# Minibinder design against a Streptomyces SAV-6107-like HEPN domain-containing protein

Target sequence: MTDRIPRPRKAAPQSNTPNPQAGAGKPTVTPPGVTALIAALGDDGVRRLGRQRRTPGAAGALADLVWSTACEADYLHAHLYRHADHLRDWLDALTTHPPAKGILPPLGHVADQYAARLVQQMSQLTLVLKIYQATLGTPGS

Starting binder, 69 residues: SKFKKLLKIMEELLEYFKDNGDDEALDEVLEAFFEFFLQYFEFRGFPDDEEEREEYLEELRRLYNRFRN

Co-folded model of the target and the binder:
């Protein structure tokens, strides 16, 4: 019994955005976790975050949480794109060869699961960054 | 457990802000942590064990009430 993600979204033909990401300027392989870190903290802030992970106590644990949350977002993003490519190849193969059972495998809901996990991970990254930045606003760090 | 580590981080930071008299930061961090945990469980699921799940929720409520103003 494997209900890891209970509600796949298989009926979302239009994108979640009414207008594609025309203004992003970033390639599709831009990692969203590290991008969010840089946007919130700057390049120097991200380097500081990396060093702070080795600090004992709550400060180090919070820095590690920020870092690991961003890394997990980038992991999910990479898997989403890898799975989307695999799904595209599977669909292309099915249109050129009859499927063995005549029923498509449920590959589409796996992509939906990764996308939902990524959206959630980015929301959690936003929250933990807010917490971390609050610690930067006090002199005692 | 990962939940216990997160609670320890939360408690230590809330105590820091309370001890330093930074009520605005305390409120901001308290709200952000509570929202983080609610989202964490909504999307990753609660512990399978019902007794453990209730213990986690009780700990979150206790910390929230302890530090809210």
């Amino acid at each position: 019994m494997t209900d890891r993600i209970p509600r796949p979204r298989k009926a979302a033909p239009q994108s979640n955005t009414p207008n594609p990401q025309a203004g992003a300027g970033k390639p599709t392989v831009t990692p969203p976790g590290v991008t969010a870190l840089i946007a919130a903290l700057g390049d120097d802030g991200v380097r500081r975050l990396g060093r702070q992970r080795r600090t004992p106590g709550a400060a180090g644990a919070l820095a590690d949480l920020v870092w690991s949350t961003a890394c997990e977002a980038d992991y999910l993003h990479a898997h989403l794109y890898r799975h989307a490519d695999h799904l595209r190849d599977w669909l292309d193969a099915l249109t050129t060869h009859p499927p063995a059972k005549g029923i498509l495998p449920p590959l589409g809901h796996v992509a939906d699961q990764y996308a939902a996990r990524l959206v959630q991970q980015m929301s959690q990254l936003t929250l933990v960054l807010k917490i971390y930045q609050a610690t930067l606003g006090t002199p005692g760090s | 457990s990962k939940f216990k580590k997160l609670l320890k981080i939360m408690e230590e930071l809330l105590e820091y802000f309370k001890d330093n008299g930074d009520d605005e930061a305390l409120d901001e961090v308290l709200e952000a942590f509570f929202e983080f945990f609610l989202q964490y469980f909504e999307f990753r699921g609660f512990p399978d064990d019902e007794e453990e799940r209730e213990e986690y929720l009780e700990e979150l409520r206790r910390l929230y009430n302890r530090f809210r103003n």

The site was a largely helical surface of the target. The binder's first helix lay against target Ala61, Leu62 and Leu65, and reached Ala134, Thr135 and Thr138. Its second helix ran from the target's hydrophobic Ile131 and Leu127 to a polar patch of Gln120, Ser123 and Gln124.

All structures and outcomes here were computed, with each edit assessed from a model of the complex and nothing measured. Each step was made on the best design so far, called the current lead, and compared with it.

Step 1. Arg44Ile was predicted to be damaging. Binder Arg44, on the second helix, had only grazed target Gln121 and Gln124, and the variant could not be placed reliably on the target. A long polar side chain probably suited these glutamines better than a branched hydrocarbon that could not hydrogen-bond. The starting design remained the current lead.

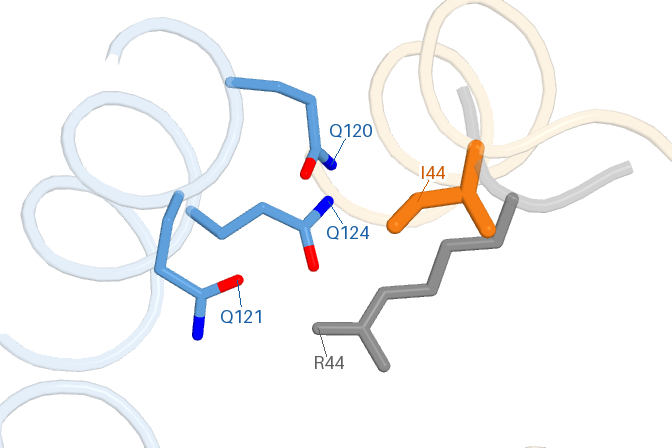
Arg44Ile beside target Gln120, Gln121 and Gln124, with the old side chain gray, the new one orange and target residues blue. These views use one predicted model apiece and draw its polar contacts as dashes; a bond that most other predictions lack is treated as absent in the text.

Step 2. Asp22Glu + Phe36Ala made the design far less likely to bind, by the model, and was dropped. Binder Asp22, in a loop, had no consistent contact. Phe36, on the second helix, had packed against target Gln124 and Leu127 and made a backbone hydrogen bond to Gln124. No dependable complex emerged. Loss of the ring was the likelier cause, though the edits were not tested separately.

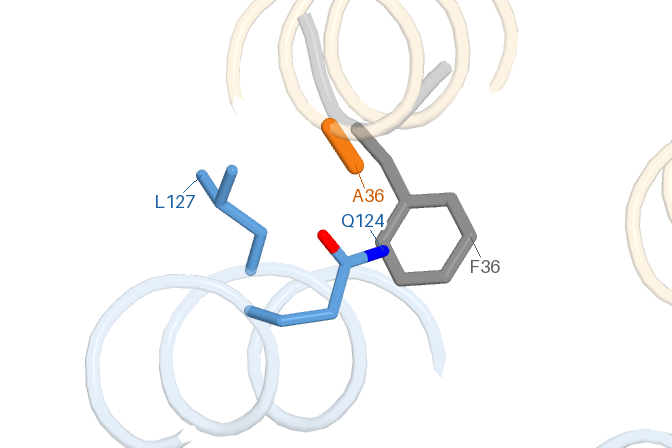
Phe36Ala with target Gln124 and Leu127.

Step 3. Phe43Thr was predicted to be tolerated, with about the same result as the current lead. Like the phenylalanine, threonine at this second-helix position rested on target Gln120. It added a hydrogen bond to Gln124, while binder Phe36 lost its backbone bond to that residue, so gain and loss may have cancelled. Phe43 stayed.

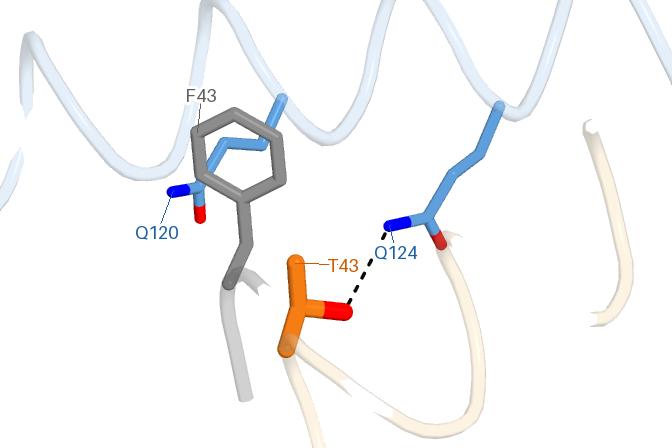
Phe43Thr with target Gln120 and Gln124.

Step 4. Gln39Ser was expected to hurt. From the second helix, binder Gln39 had hydrogen-bonded to target Ser123, and with serine the binder's position became uncertain. Serine is also polar, but was probably too short to span the gap. The edit was not kept.

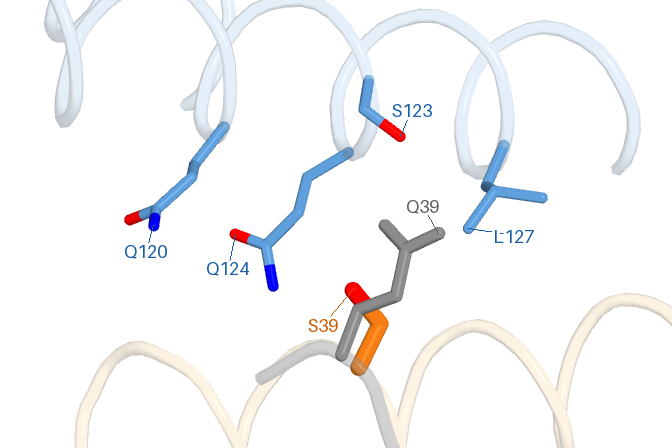
Gln39Ser with target Gln120, Ser123, Gln124 and Leu127.

Step 5. With Asp49Ser, the design was more likely to bind, by the model, and became the current lead. Neither residue at this binder loop position made steady contact with the target. Binder Phe43 gained packing against target Gln124, but any link was indirect and the contacts did not explain the result.

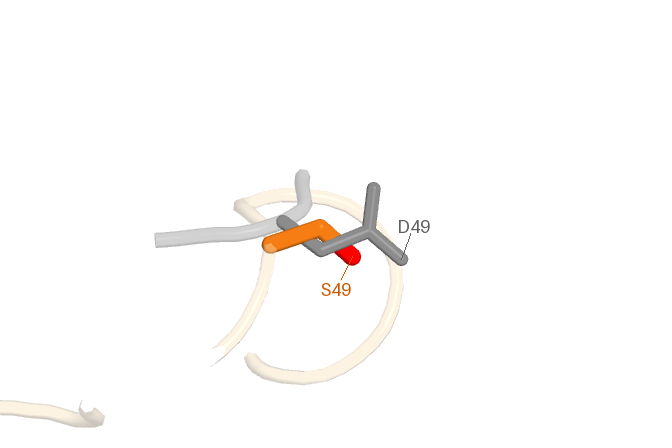
Asp49Ser, with no target residue near enough to be drawn.

Step 6. Glu35Phe + Gln39His was predicted to be severely damaging and was discarded. Binder Glu35, on the second helix, had lain against target Leu127, and Gln39 had bonded to Ser123. The variant had no convincing placement. Rigid rings may have fitted poorly where flexible chains had been, but neither edit could be singled out.

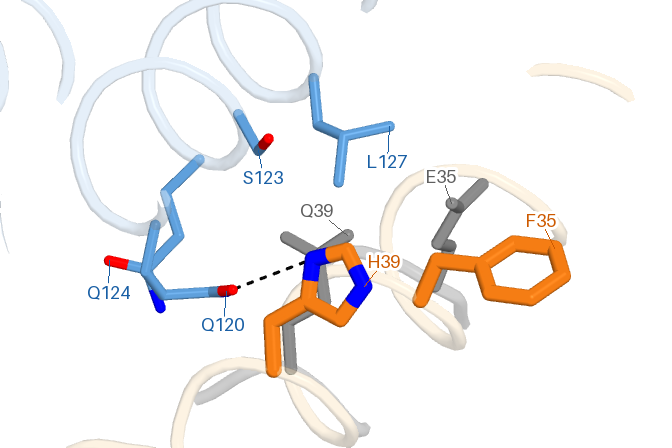
Glu35Phe + Gln39His with target Gln120, Ser123, Gln124 and Leu127.

Step 7. Phe43Glu was expected to hurt badly. The binder's ring had covered target Gln120 and Gln124, and glutamate gave no reliable complex, even with target Arg117 nearby. Since the smaller threonine had been tolerated, the likely problem was a charge that was costly to shield from water, more than the missing ring. The current lead stood.

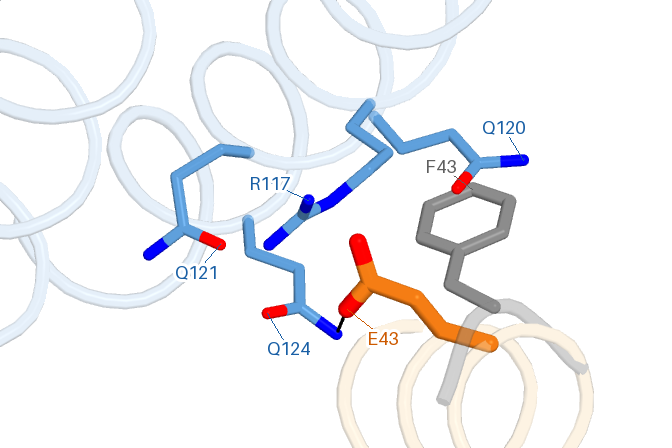
Phe43Glu with target Arg117, Gln120, Gln121 and Gln124.

Step 8. Phe17Ile + Phe43Trp left the design less likely to bind, by the model. On the binder's first helix, Phe17 had spanned target Ala134, Thr135 and Thr138, whereas isoleucine reached only Thr135. Trp43 kept Gln120 and Gln124 and added Ser123. Binder Tyr16 lost target Thr138, and Phe36 traded Leu65 for Val128. Thinner packing around position 17 may have outweighed the larger ring's added contact, though neither edit was isolated. Both were dropped.

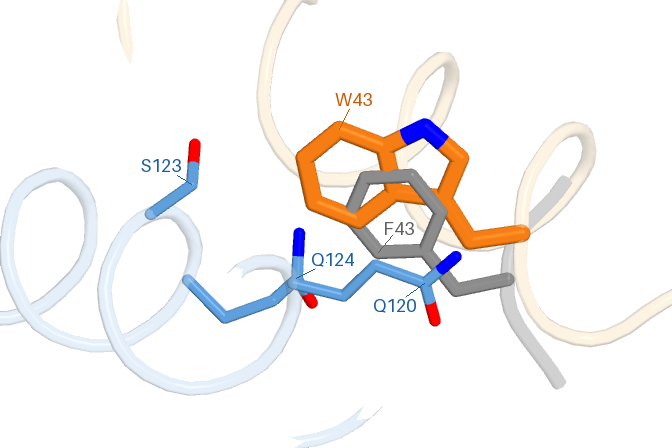
Phe43Trp with target Gln120, Ser123 and Gln124.

Step 9. Leu6Gln + Phe43Asn was predicted to be highly damaging, and neither edit was carried forward. Binder Leu6, on the first helix, had packed against target Leu65, and Phe43 against Gln120 and Gln124. The variant could not be positioned with confidence. An amide is a poor partner for a leucine, which made position 6 a plausible cause, but Asn43 may have contributed.

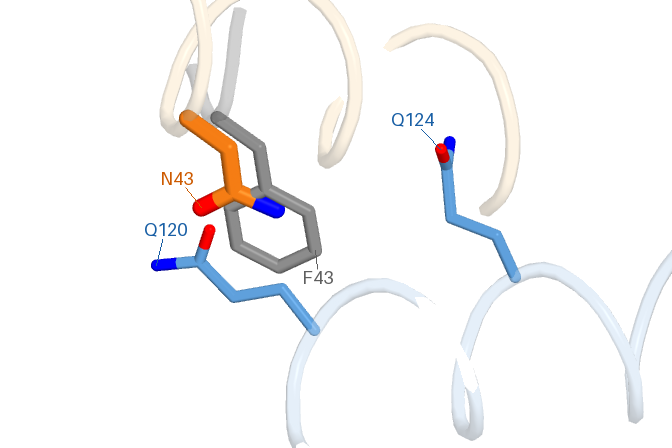
Phe43Asn with target Gln120 and Gln124, the variant overlaid on the earlier design's pose.

Step 10. Ile9Leu + Ala25Thr was expected to help, and the pair entered the current lead. On the binder's first helix, Ile9 had touched target Ala58 and Ala61; leucine kept these and also reached Leu62. On the second helix, Thr25 brushed Ala134 and Thr138, where alanine had made no steady contact. Binder Phe36 exchanged target Leu65 for Val128, and Glu12 lost Ala58. Leucine branches farther from the backbone and may have filled the hydrophobic patch better, but the gain belonged to the pair.

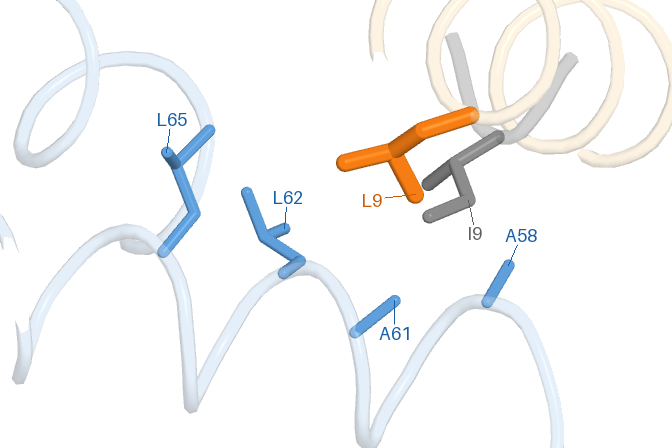
Ile9Leu with target Ala58, Ala61, Leu62 and Leu65.

Step 11. After Leu9Ile + Phe36Met, the design was much less likely to bind, by the model. Binder position 9 kept target Ala61 but lost Ala58 and Leu62, although Glu12 regained Ala58. Met36 retained the backbone bond to Gln124 and contact with Leu127, but lacked the ring's packing on Gln124 and Val128. Both replacements were hydrophobic, which suggested that shape mattered at one or both positions. Leu9 and Phe36 stayed.

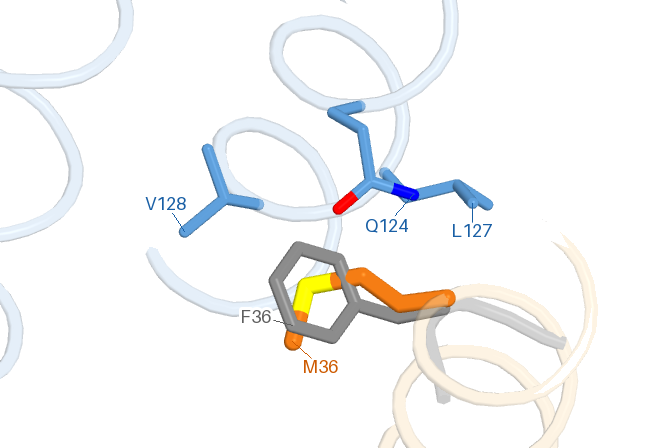
Phe36Met with target Gln124, Leu127 and Val128.

Step 12. Gln39Phe was predicted to be very damaging and was rejected. In the current lead, binder Gln39 hydrogen-bonded to target Ser123 and Gln124 and lay along Leu127. Phenylalanine could not make those bonds, and no trustworthy complex was found. Together with the serine result, this suggested that the position needed both reach and a polar tip.

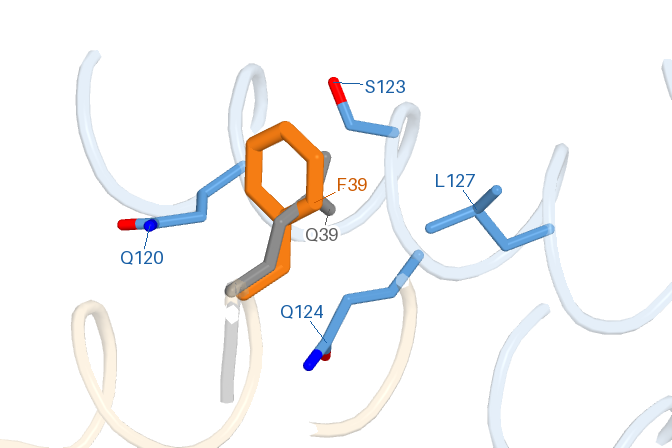
Gln39Phe with target Gln120, Ser123, Gln124 and Leu127.

Step 13. Ala32Asn was predicted to be strongly advantageous and joined the current lead. Binder Ala32, on the second helix, had touched only target Ile131; asparagine kept that contact and extended to Lys130. Binder Glu28 also gained packing on target Ala134, and Phe33 on Leu65. A somewhat larger polar residue plausibly suited this border between a hydrophobic and a charged side chain, and may have seated the helix better, though no hydrogen bond from Asn32 to the target was seen.

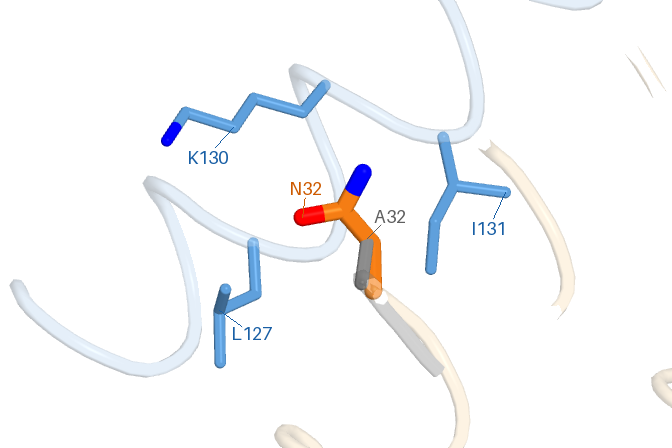
Ala32Asn with target Leu127, Lys130 and Ile131.

Step 14. Leu9Phe was expected to hurt greatly. Binder Leu9 had fitted against target Ala58, Ala61 and Leu62, and phenylalanine left the binder without a reliable position. The ring was hydrophobic but probably too bulky for the space. Leucine was retained.

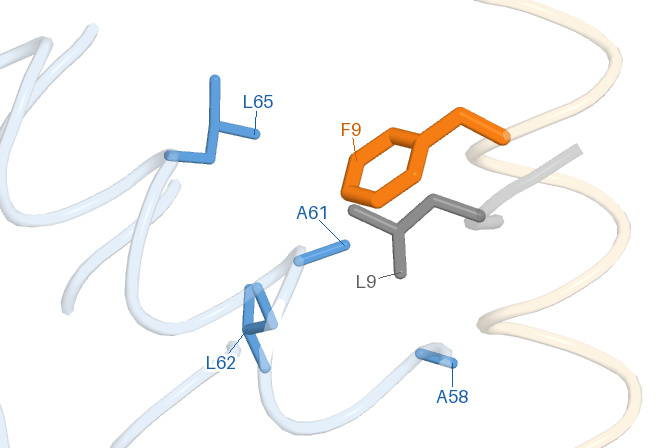
Leu9Phe with target Ala58, Ala61, Leu62 and Leu65.

Step 15. Leu6Asp made binding far less likely, by the model, and was not adopted. The binder's leucine had packed against target Leu65, and the aspartate variant gave no dependable complex. A carboxylate there would give up water without gaining a polar partner. This reading also fitted the glutamine variant in step 9.

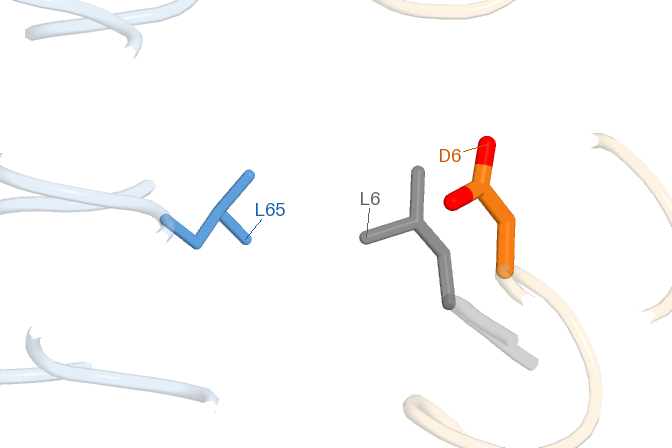
Leu6Asp with target Leu65, the variant overlaid on the earlier design's pose.

Step 16. Glu15Lys + Phe33Gly was predicted to be severely damaging, leaving the current lead unchanged. Position 15, on the binder's first helix, made no steady contact with either residue. Phe33, on the second, had bridged target Leu65 and Ile131, whereas glycine only skimmed Ile131, and binder Phe36 lost Val128 as well. Glycine probably left a cavity and loosened the helix, although an effect of the charge reversal could not be excluded.

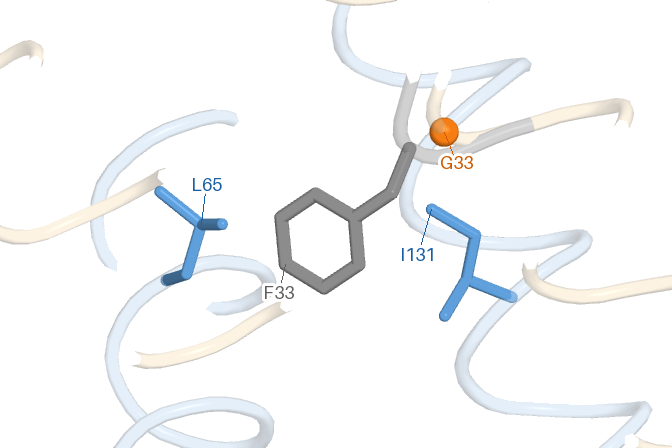
Phe33Gly with target Leu65 and Ile131.

The best design came from step 13 and carried Ile9Leu + Ala25Thr + Ala32Asn + Asp49Ser. By the model, it was far more likely to bind than the start, and its interface was predicted with confidence.

Final sequence: SKFKKLLKLMEELLEYFKDNGDDETLDEVLENFFEFFLQYFEFRGFPDSEEEREEYLEELRRLYNRFRN

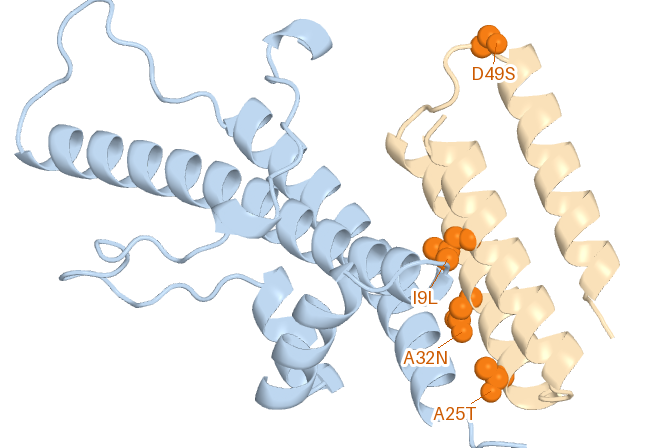
The whole final complex, with the target pale blue, the binder pale orange and side chains that differ from the start as orange spheres.

The predictions favored a closely fitted hydrophobic center. On the binder's first helix, this meant leucine at 6 against target Leu65 and leucine at 9 against Ala58, Ala61 and Leu62. Phenylalanine was favored at 17 against Thr135 and Thr138, at 33 between Leu65 and Ile131, and at 36 over Gln124, Leu127 and Val128, although these rings were only replaced in paired edits.

Around that center, the predictions favored polar side chains with enough reach: binder Asn32 beside target Lys130 and Ile131, and Gln39 bonding to Ser123 and Gln124. Binder Arg44 was preferred to isoleucine and, in the final model, bonded to target Gln121 despite lying near the like-charged Arg117. Position 43 accepted uncharged phenylalanine or threonine against Gln120. By the model, the changes to avoid were negative charge at 6 or 43, an aromatic ring at 9 or 39, a short side chain at 39, and probably smaller residues in place of the central phenylalanines.